# Mutating a nanobody against the ribonuclease P protein component

The target is the ribonuclease P protein component of a Tissierellia bacterium, and the binder is a 117-residue nanobody.

Target sequence: MTSLKRNYEFQRAYSRGRSALTKYFVLYVVKTRKSQNHVGFTVSKKVGNAVVRNRIRRRLKEAFRSIPITACCYDIVIVARSRAKTVNYTTLRTTMEKELGRLIR

Starting nanobody: QVQLQESGGGLVQAGGSLRLSCKASGIILSRVQSTWYRQAPGKERELVALIIPSGHTSTVDSVKGRFTISRDNVQNTVYLEMNNLKPEDTAVYYCNAIDRRRKLEYWGQGTQVTVSS

The site includes a target helix bearing Gln11, Tyr14, Ser15 and Arg16, a loop at Gly17, and strands bearing Arg18 to Leu21 and Tyr28. The nanobody's CDR2 loop follows target residues 15 to 21, CDR1 reaches target Tyr28, and CDR3 meets target Gln11, Tyr14, Tyr28 and Lys46.

All structures and binding effects described here are computed, and none is measured. Each candidate is compared with its parent sequence, the best design so far, and its mutations are discarded unless stated otherwise. Residues belong to the nanobody unless assigned to the target, and numbering is sequential rather than by an antibody scheme.

1. The Pro53→Leu/Arg100→Leu candidate is predicted to perform far worse than the parent sequence. Pro53 rests against target Ser15, while Arg100 lies against target Tyr14 and hydrogen-bonds to target Tyr28. Leucine offers neither proline's rigidity nor arginine's hydrogen-bond donors, and the candidate cannot be placed reliably on the target.

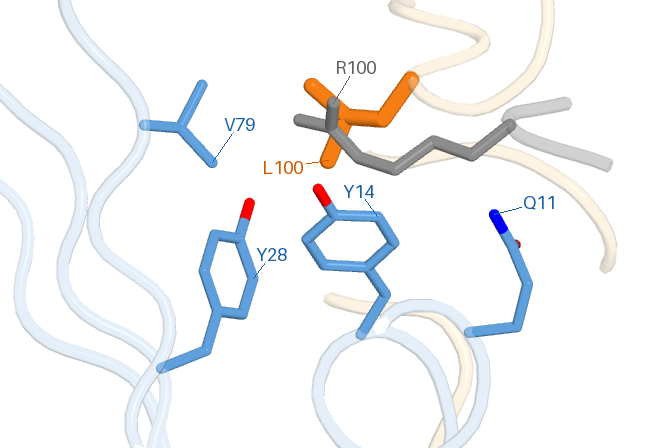
Arg100→Leu, with the old side chain gray, the new one orange, and target Gln11, Tyr14, Tyr28 and Val79 blue. These views use one predicted model apiece and draw its polar contacts as dashes; the text goes by what most predictions agree on, which may be fewer bonds.

2. Incorporating His56→Tyr/Arg101→Phe is expected to reduce affinity sharply. His56 lies along target Arg18 and Ser19, hydrogen-bonding to the latter's backbone, and Arg101 touches target Gln11. No dependable complex emerges, perhaps because the longer tyrosine cannot reproduce histidine's bond or phenylalanine suits the polar glutamine poorly.

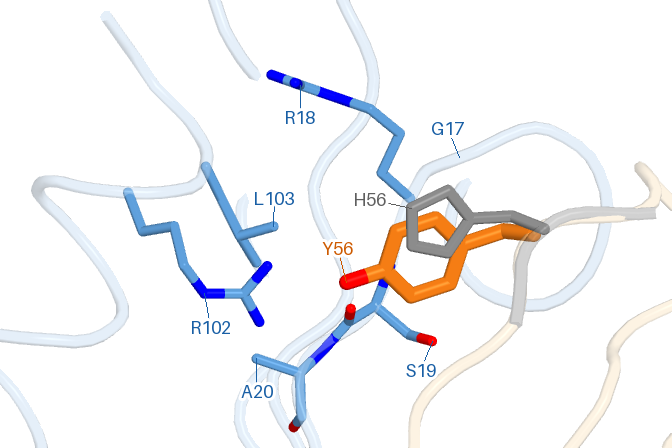
His56→Tyr, overlaid on the parent's pose, near target Arg18, Ser19 and Ala20.

3. Against the parent sequence, Ile52→Phe/Ser54→Pro likely loses heavily on predicted binding. Ile52 covers target Gly17. Ser54 touches target Arg16 and hydrogen-bonds to the main chain of target Ser15 and Gly17, the former through its own backbone. Proline lacks an amide hydrogen and a hydroxyl, and phenylalanine may crowd the loop; either could explain why the candidate's placement is uncertain.

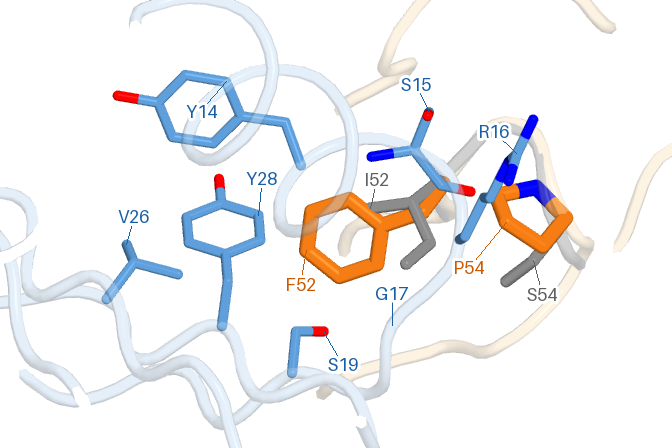
Ile52→Phe/Ser54→Pro, overlaid on the parent's pose, near target Ser15, Arg16, Gly17 and Tyr28.

4. The Pro53→Ser/Arg101→Pro candidate is modelled as performing far worse, with no clear binding mode. The original residues touch target Ser15 and Gln11, respectively. Removing a proline from CDR2 and adding one to CDR3 could distort either loop.

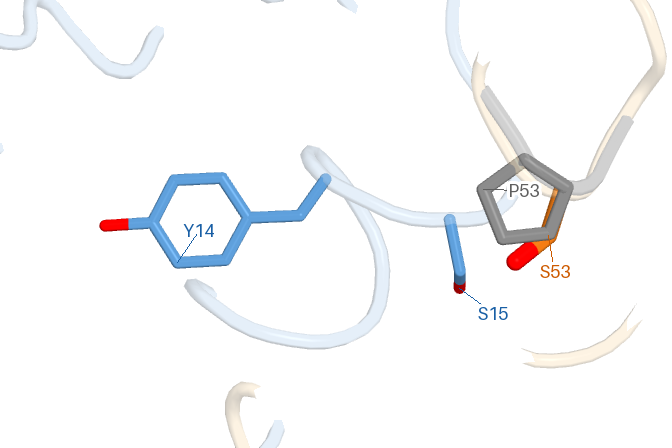
Pro53→Ser beside target Tyr14 and Ser15.

5. Incorporating Ser58→Phe/Thr59→Asn greatly reduces predicted affinity. Ser58 sits against target Ala20 and hydrogen-bonds to the backbone of target Leu21, which Thr59 only grazes. The new contacts cannot be assigned, but a bulky ring with no hydroxyl plausibly fits poorly so near the strand.

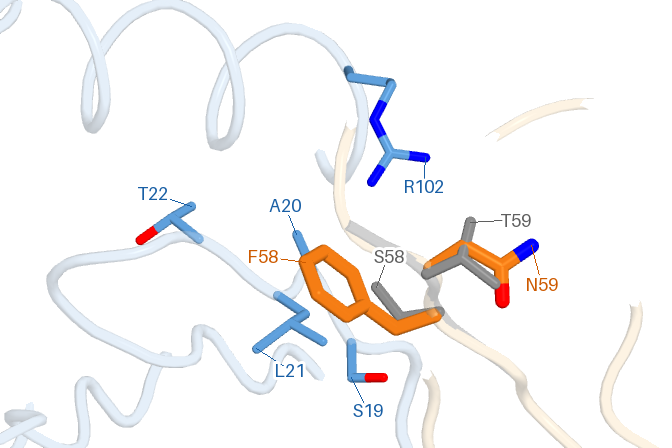
Ser58→Phe/Thr59→Asn, overlaid on the parent's pose, near target Ser19, Ala20 and Leu21.

6. Pro53→Gly/Ser54→Gln is expected to lose on binding by a wide margin. The parent's pair holds target Ser15 to Gly17, whereas the candidate finds no convincing position. Glycine may loosen the turn, and glutamine may be too long to bond where serine does.

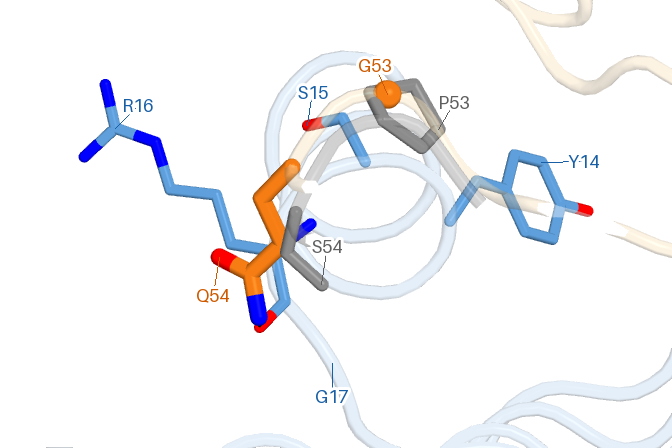
Pro53→Gly/Ser54→Gln beside target Tyr14, Ser15, Arg16 and Gly17.

7. The Ile52→Ser/Pro53→Ala candidate is predicted to perform far worse, and its interface is unresolved. Both mutations shrink side chains, probably withdrawing nonpolar surface from target Gly17 and Ser15.

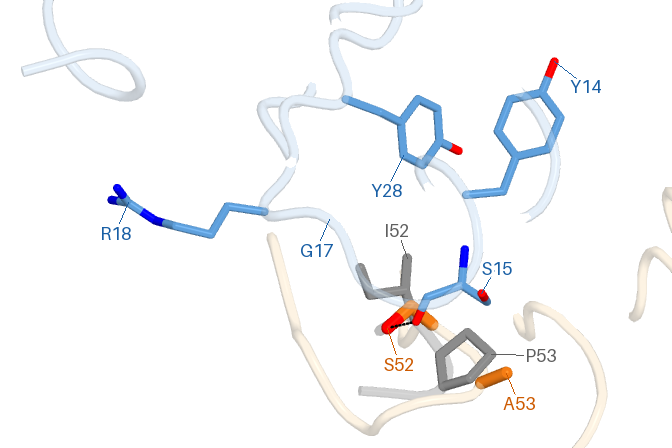
Ile52→Ser/Pro53→Ala beside target Ser15, Gly17 and Tyr28.

8. Incorporating Arg100→Phe/Leu104→Lys is expected to boost affinity. Arg100 touches target Tyr14 and hydrogen-bonds to target Tyr28; Phe100 instead nestles against both tyrosines, and its backbone hydrogen-bonds to target Gln11. Neither residue at 104 makes lasting contact. An aromatic ring suiting an aromatic patch is the likeliest explanation, although the mutations are not tested separately. Both enter the parent sequence.

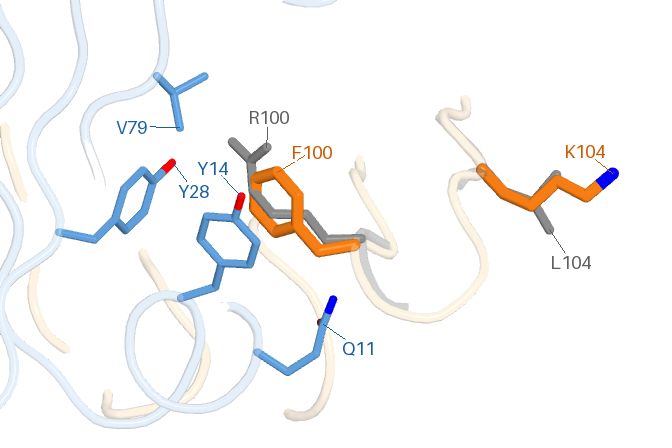
Arg100→Phe/Leu104→Lys with target Gln11, Tyr14, Tyr28 and Val79.

9. Against the updated parent sequence, Ser34→Thr/Thr57→Pro likely wins on predicted binding. Neither position steadily touches the target, before or after, but contacts shift elsewhere. Leu50 gains contact with target Val26, and framework Asp61 forms a salt bridge with target Lys98. Ser58 trades its hydrogen bond to the target's Leu21 backbone for one to target Ser19, and Phe100 loses its bond to target Gln11. The effect is presumably indirect, with Pro57 stiffening CDR2 or Thr34 adjusting the packing around CDR1. Both mutations are carried forward.

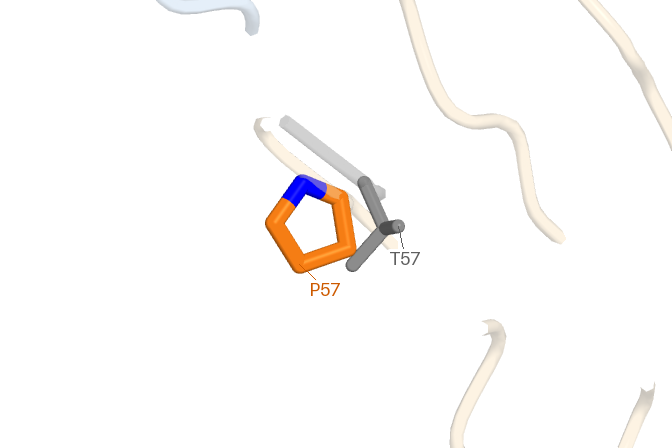
Thr57→Pro, with no target residue near enough to be drawn.

10. The Ile52→Val/Pro53→Val candidate is computed to perform far worse, without a trustworthy orientation. In the current parent, Ile52 reaches target Gly17, Arg18 and Tyr28, and Pro53 still meets target Ser15. Valine may fall short at 52 or fail to hold the turn at 53.

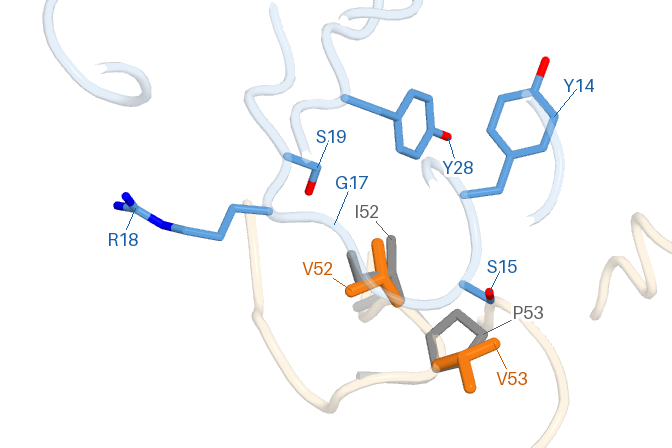
Ile52→Val/Pro53→Val beside target Ser15, Gly17, Arg18 and Tyr28.

11. Incorporating Leu50→Ile/Ser54→Gly sharply reduces predicted affinity and leaves the complex ill defined. Leu50 makes hydrophobic contact with target Leu21 and Val26, which isoleucine's earlier branch point may disturb. Glycine also removes the side chain that engages target Arg16 and Gly17.

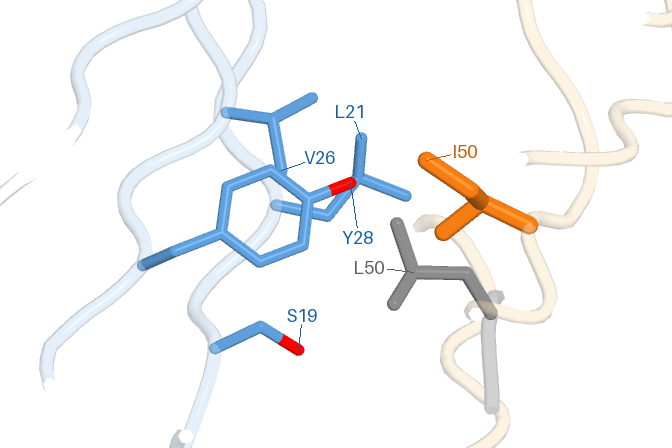
Leu50→Ile beside target Ser19, Leu21, Val26 and Tyr28.

12. Leu29→Phe/Ile52→Leu is expected to lose heavily on binding. Position 29, in CDR1, has no persistent target contact in either form. Leu52 keeps target Arg18 and Tyr28 but exchanges target Gly17 for Ser19. Side-chain shape may matter, though this modest shift does not by itself explain so large a loss.

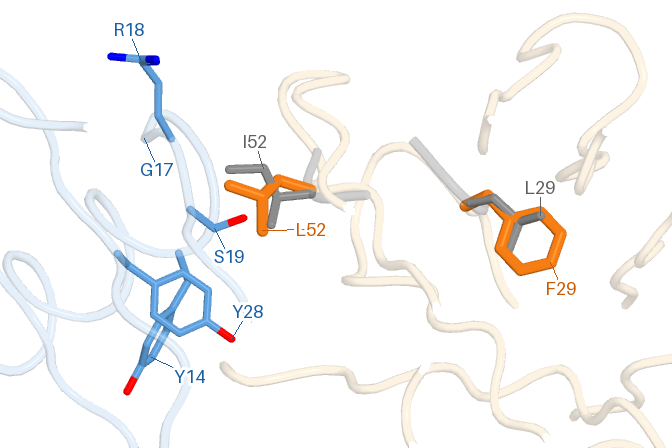
Leu29→Phe/Ile52→Leu with target Gly17, Arg18, Ser19 and Tyr28.

13. The Ser54→Thr/Phe100→Leu candidate is predicted to perform far worse, and its contacts cannot be read with confidence. Threonine keeps a hydroxyl, but its extra methyl may crowd target Ser15 to Gly17. Leucine remains hydrophobic yet offers target Tyr14 and Tyr28 no flat ring.

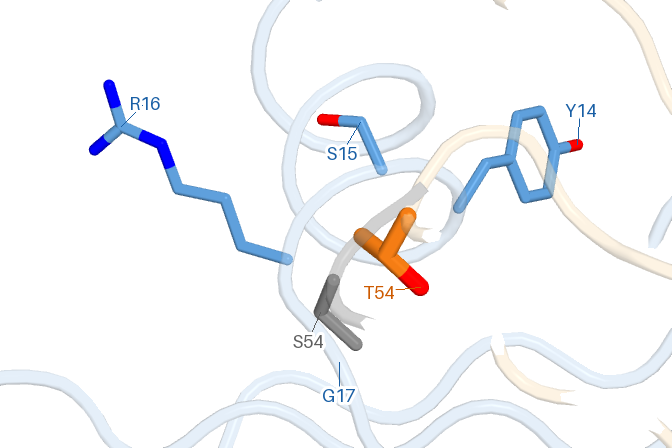
Ser54→Thr beside target Tyr14, Ser15, Arg16 and Gly17.

14. Incorporating Pro53→Leu/Glu105→Ser is expected to reduce affinity greatly. The candidate gives up both the proline against target Ser15 and the carboxylate that forms a salt bridge with target Lys46. Either loss could account for the absence of a well-defined complex.

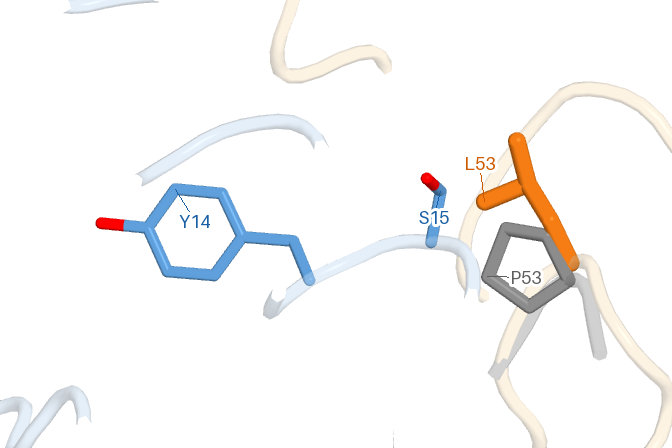
Pro53→Leu beside target Tyr14 and Ser15.

15. Ser54→Tyr/Phe100→Glu likely loses by a wide margin on predicted binding, with no reliable placement. Tyrosine is probably too large for serine's niche at target Ser15 to Gly17. Glutamate brings a charge, costly to bury, where phenylalanine covers target Tyr14 and Tyr28.

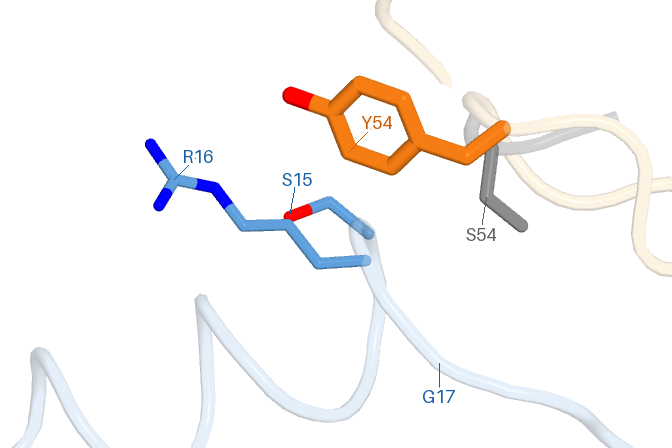
Ser54→Tyr, overlaid on the parent's pose, near target Ser15, Arg16 and Gly17.

16. The Pro53→Ala/Thr59→Phe candidate is modelled as performing worse. Ala53 still meets target Ser15, and Phe59, like threonine, only brushes target Leu21. Ile52 loses target Arg18, Ser54 moves a hydrogen bond from the backbone of target Gly17 to that of Ser15, and Phe100 regains its bond to target Gln11. These shifts suggest that proline helps position its neighbors.

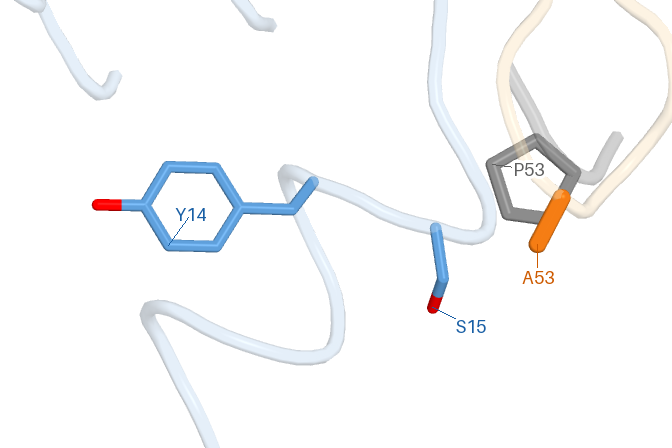
Pro53→Ala beside target Tyr14 and Ser15.

17. Incorporating Ile52→Tyr/His56→Gln steeply reduces computed affinity, and no clear interface emerges. Tyrosine may overfill isoleucine's space by target Gly17, Arg18 and Tyr28. Flexible glutamine may substitute poorly for His56, which in this parent touches and hydrogen-bonds to both target Arg18 and Ser19.

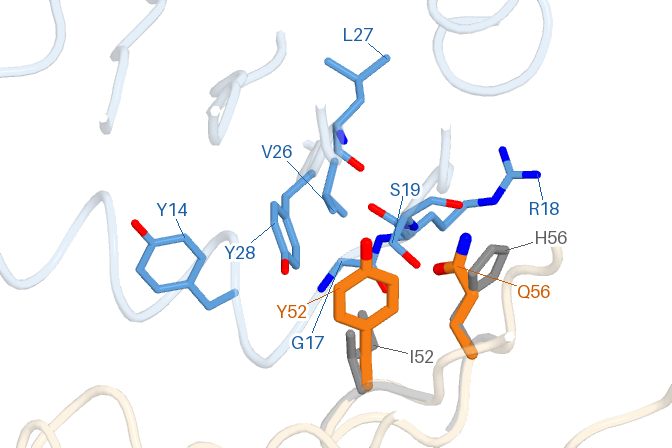
Ile52→Tyr/His56→Gln, overlaid on the parent's pose, near target Gly17, Arg18, Ser19 and Tyr28.

18. Against the parent sequence, Ser54→Gly/Thr59→Ser is expected to lose on binding. Gly54 preserves the main-chain hydrogen bond with target Ser15 but loses target Arg16 and Gly17, suggesting that serine's side chain contributes. Ile52 also loses target Arg18, while position 59 still only skims target Leu21.

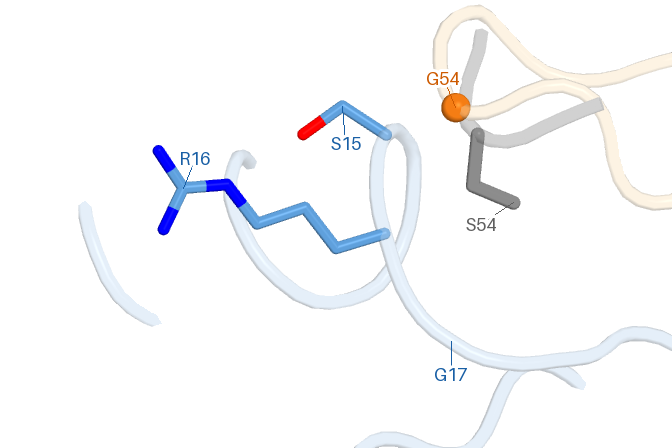
Ser54→Gly beside target Ser15, Arg16 and Gly17.

19. The Ser58→Val/Phe100→Leu candidate is predicted to perform far worse, with its binding mode uncertain. Valine cannot make serine's side-chain hydrogen bond to target Ser19, and leucine probably covers target Tyr14 and Tyr28 less well than phenylalanine.

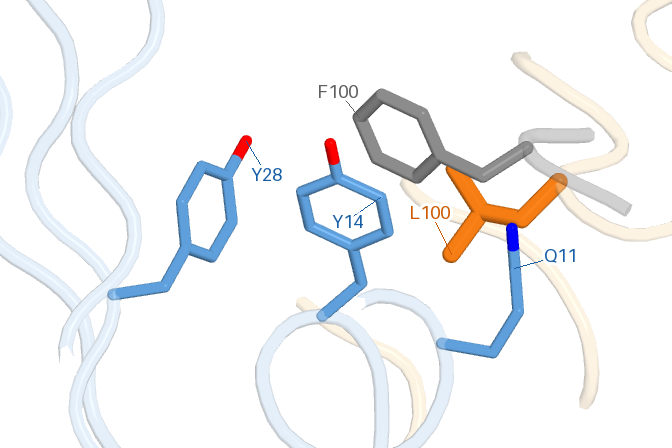
Phe100→Leu, overlaid on the parent's pose, near target Gln11, Tyr14 and Tyr28.

The best design is candidate 9, carrying Ser34→Thr/Thr57→Pro/Arg100→Phe/Leu104→Lys. It is predicted to bind far better than the starting nanobody, and its interface is modelled with confidence.

Final sequence: QVQLQESGGGLVQAGGSLRLSCKASGIILSRVQTTWYRQAPGKERELVALIIPSGHPSTVDSVKGRFTISRDNVQNTVYLEMNNLKPEDTAVYYCNAIDFRRKKEYWGQGTQVTVSS

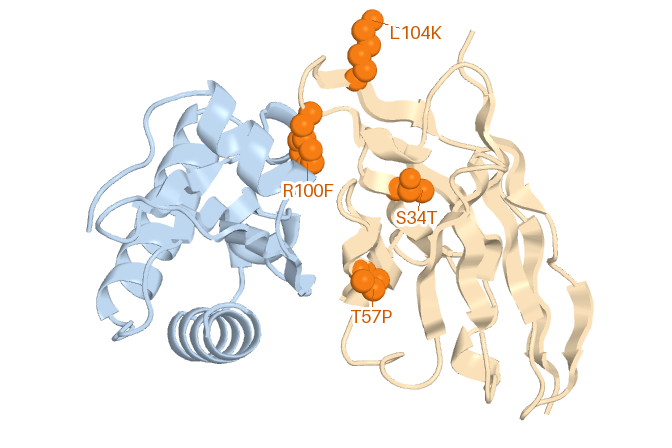
The final complex, with the target pale blue, the nanobody pale orange, and side chains that differ from the start as orange spheres.

The predictions favor a CDR2 closely fitted to the target's helix end and following strand. That means aliphatic Leu50 and Ile52 for packing, rigid Pro53, small hydroxyl-bearing serines at 54 and 58, and His56 for both packing and hydrogen bonds. In CDR3 they favor an aromatic ring at 100 against target Tyr14 and Tyr28, and away from the contact surface they favor Thr34 with Pro57.

Around this core, Gln33 hydrogen-bonds to target Tyr28, Arg101 meets target Gln11, and hydrophobic Leu47 and Val60 cover target Leu21. Acidic Asp61 and Glu105 pair with target Lys98 and Lys46, although Asp61 and Lys64 also lie near like charges on target Glu99 and Arg102.

Because every mutation comes in a pair, preferences at single positions remain inferences. Within that limit, the predictions disfavor replacing any of residues 52 to 54, even conservatively, giving up histidine at 56 or the hydroxyl at 58, and placing leucine or glutamate at 100.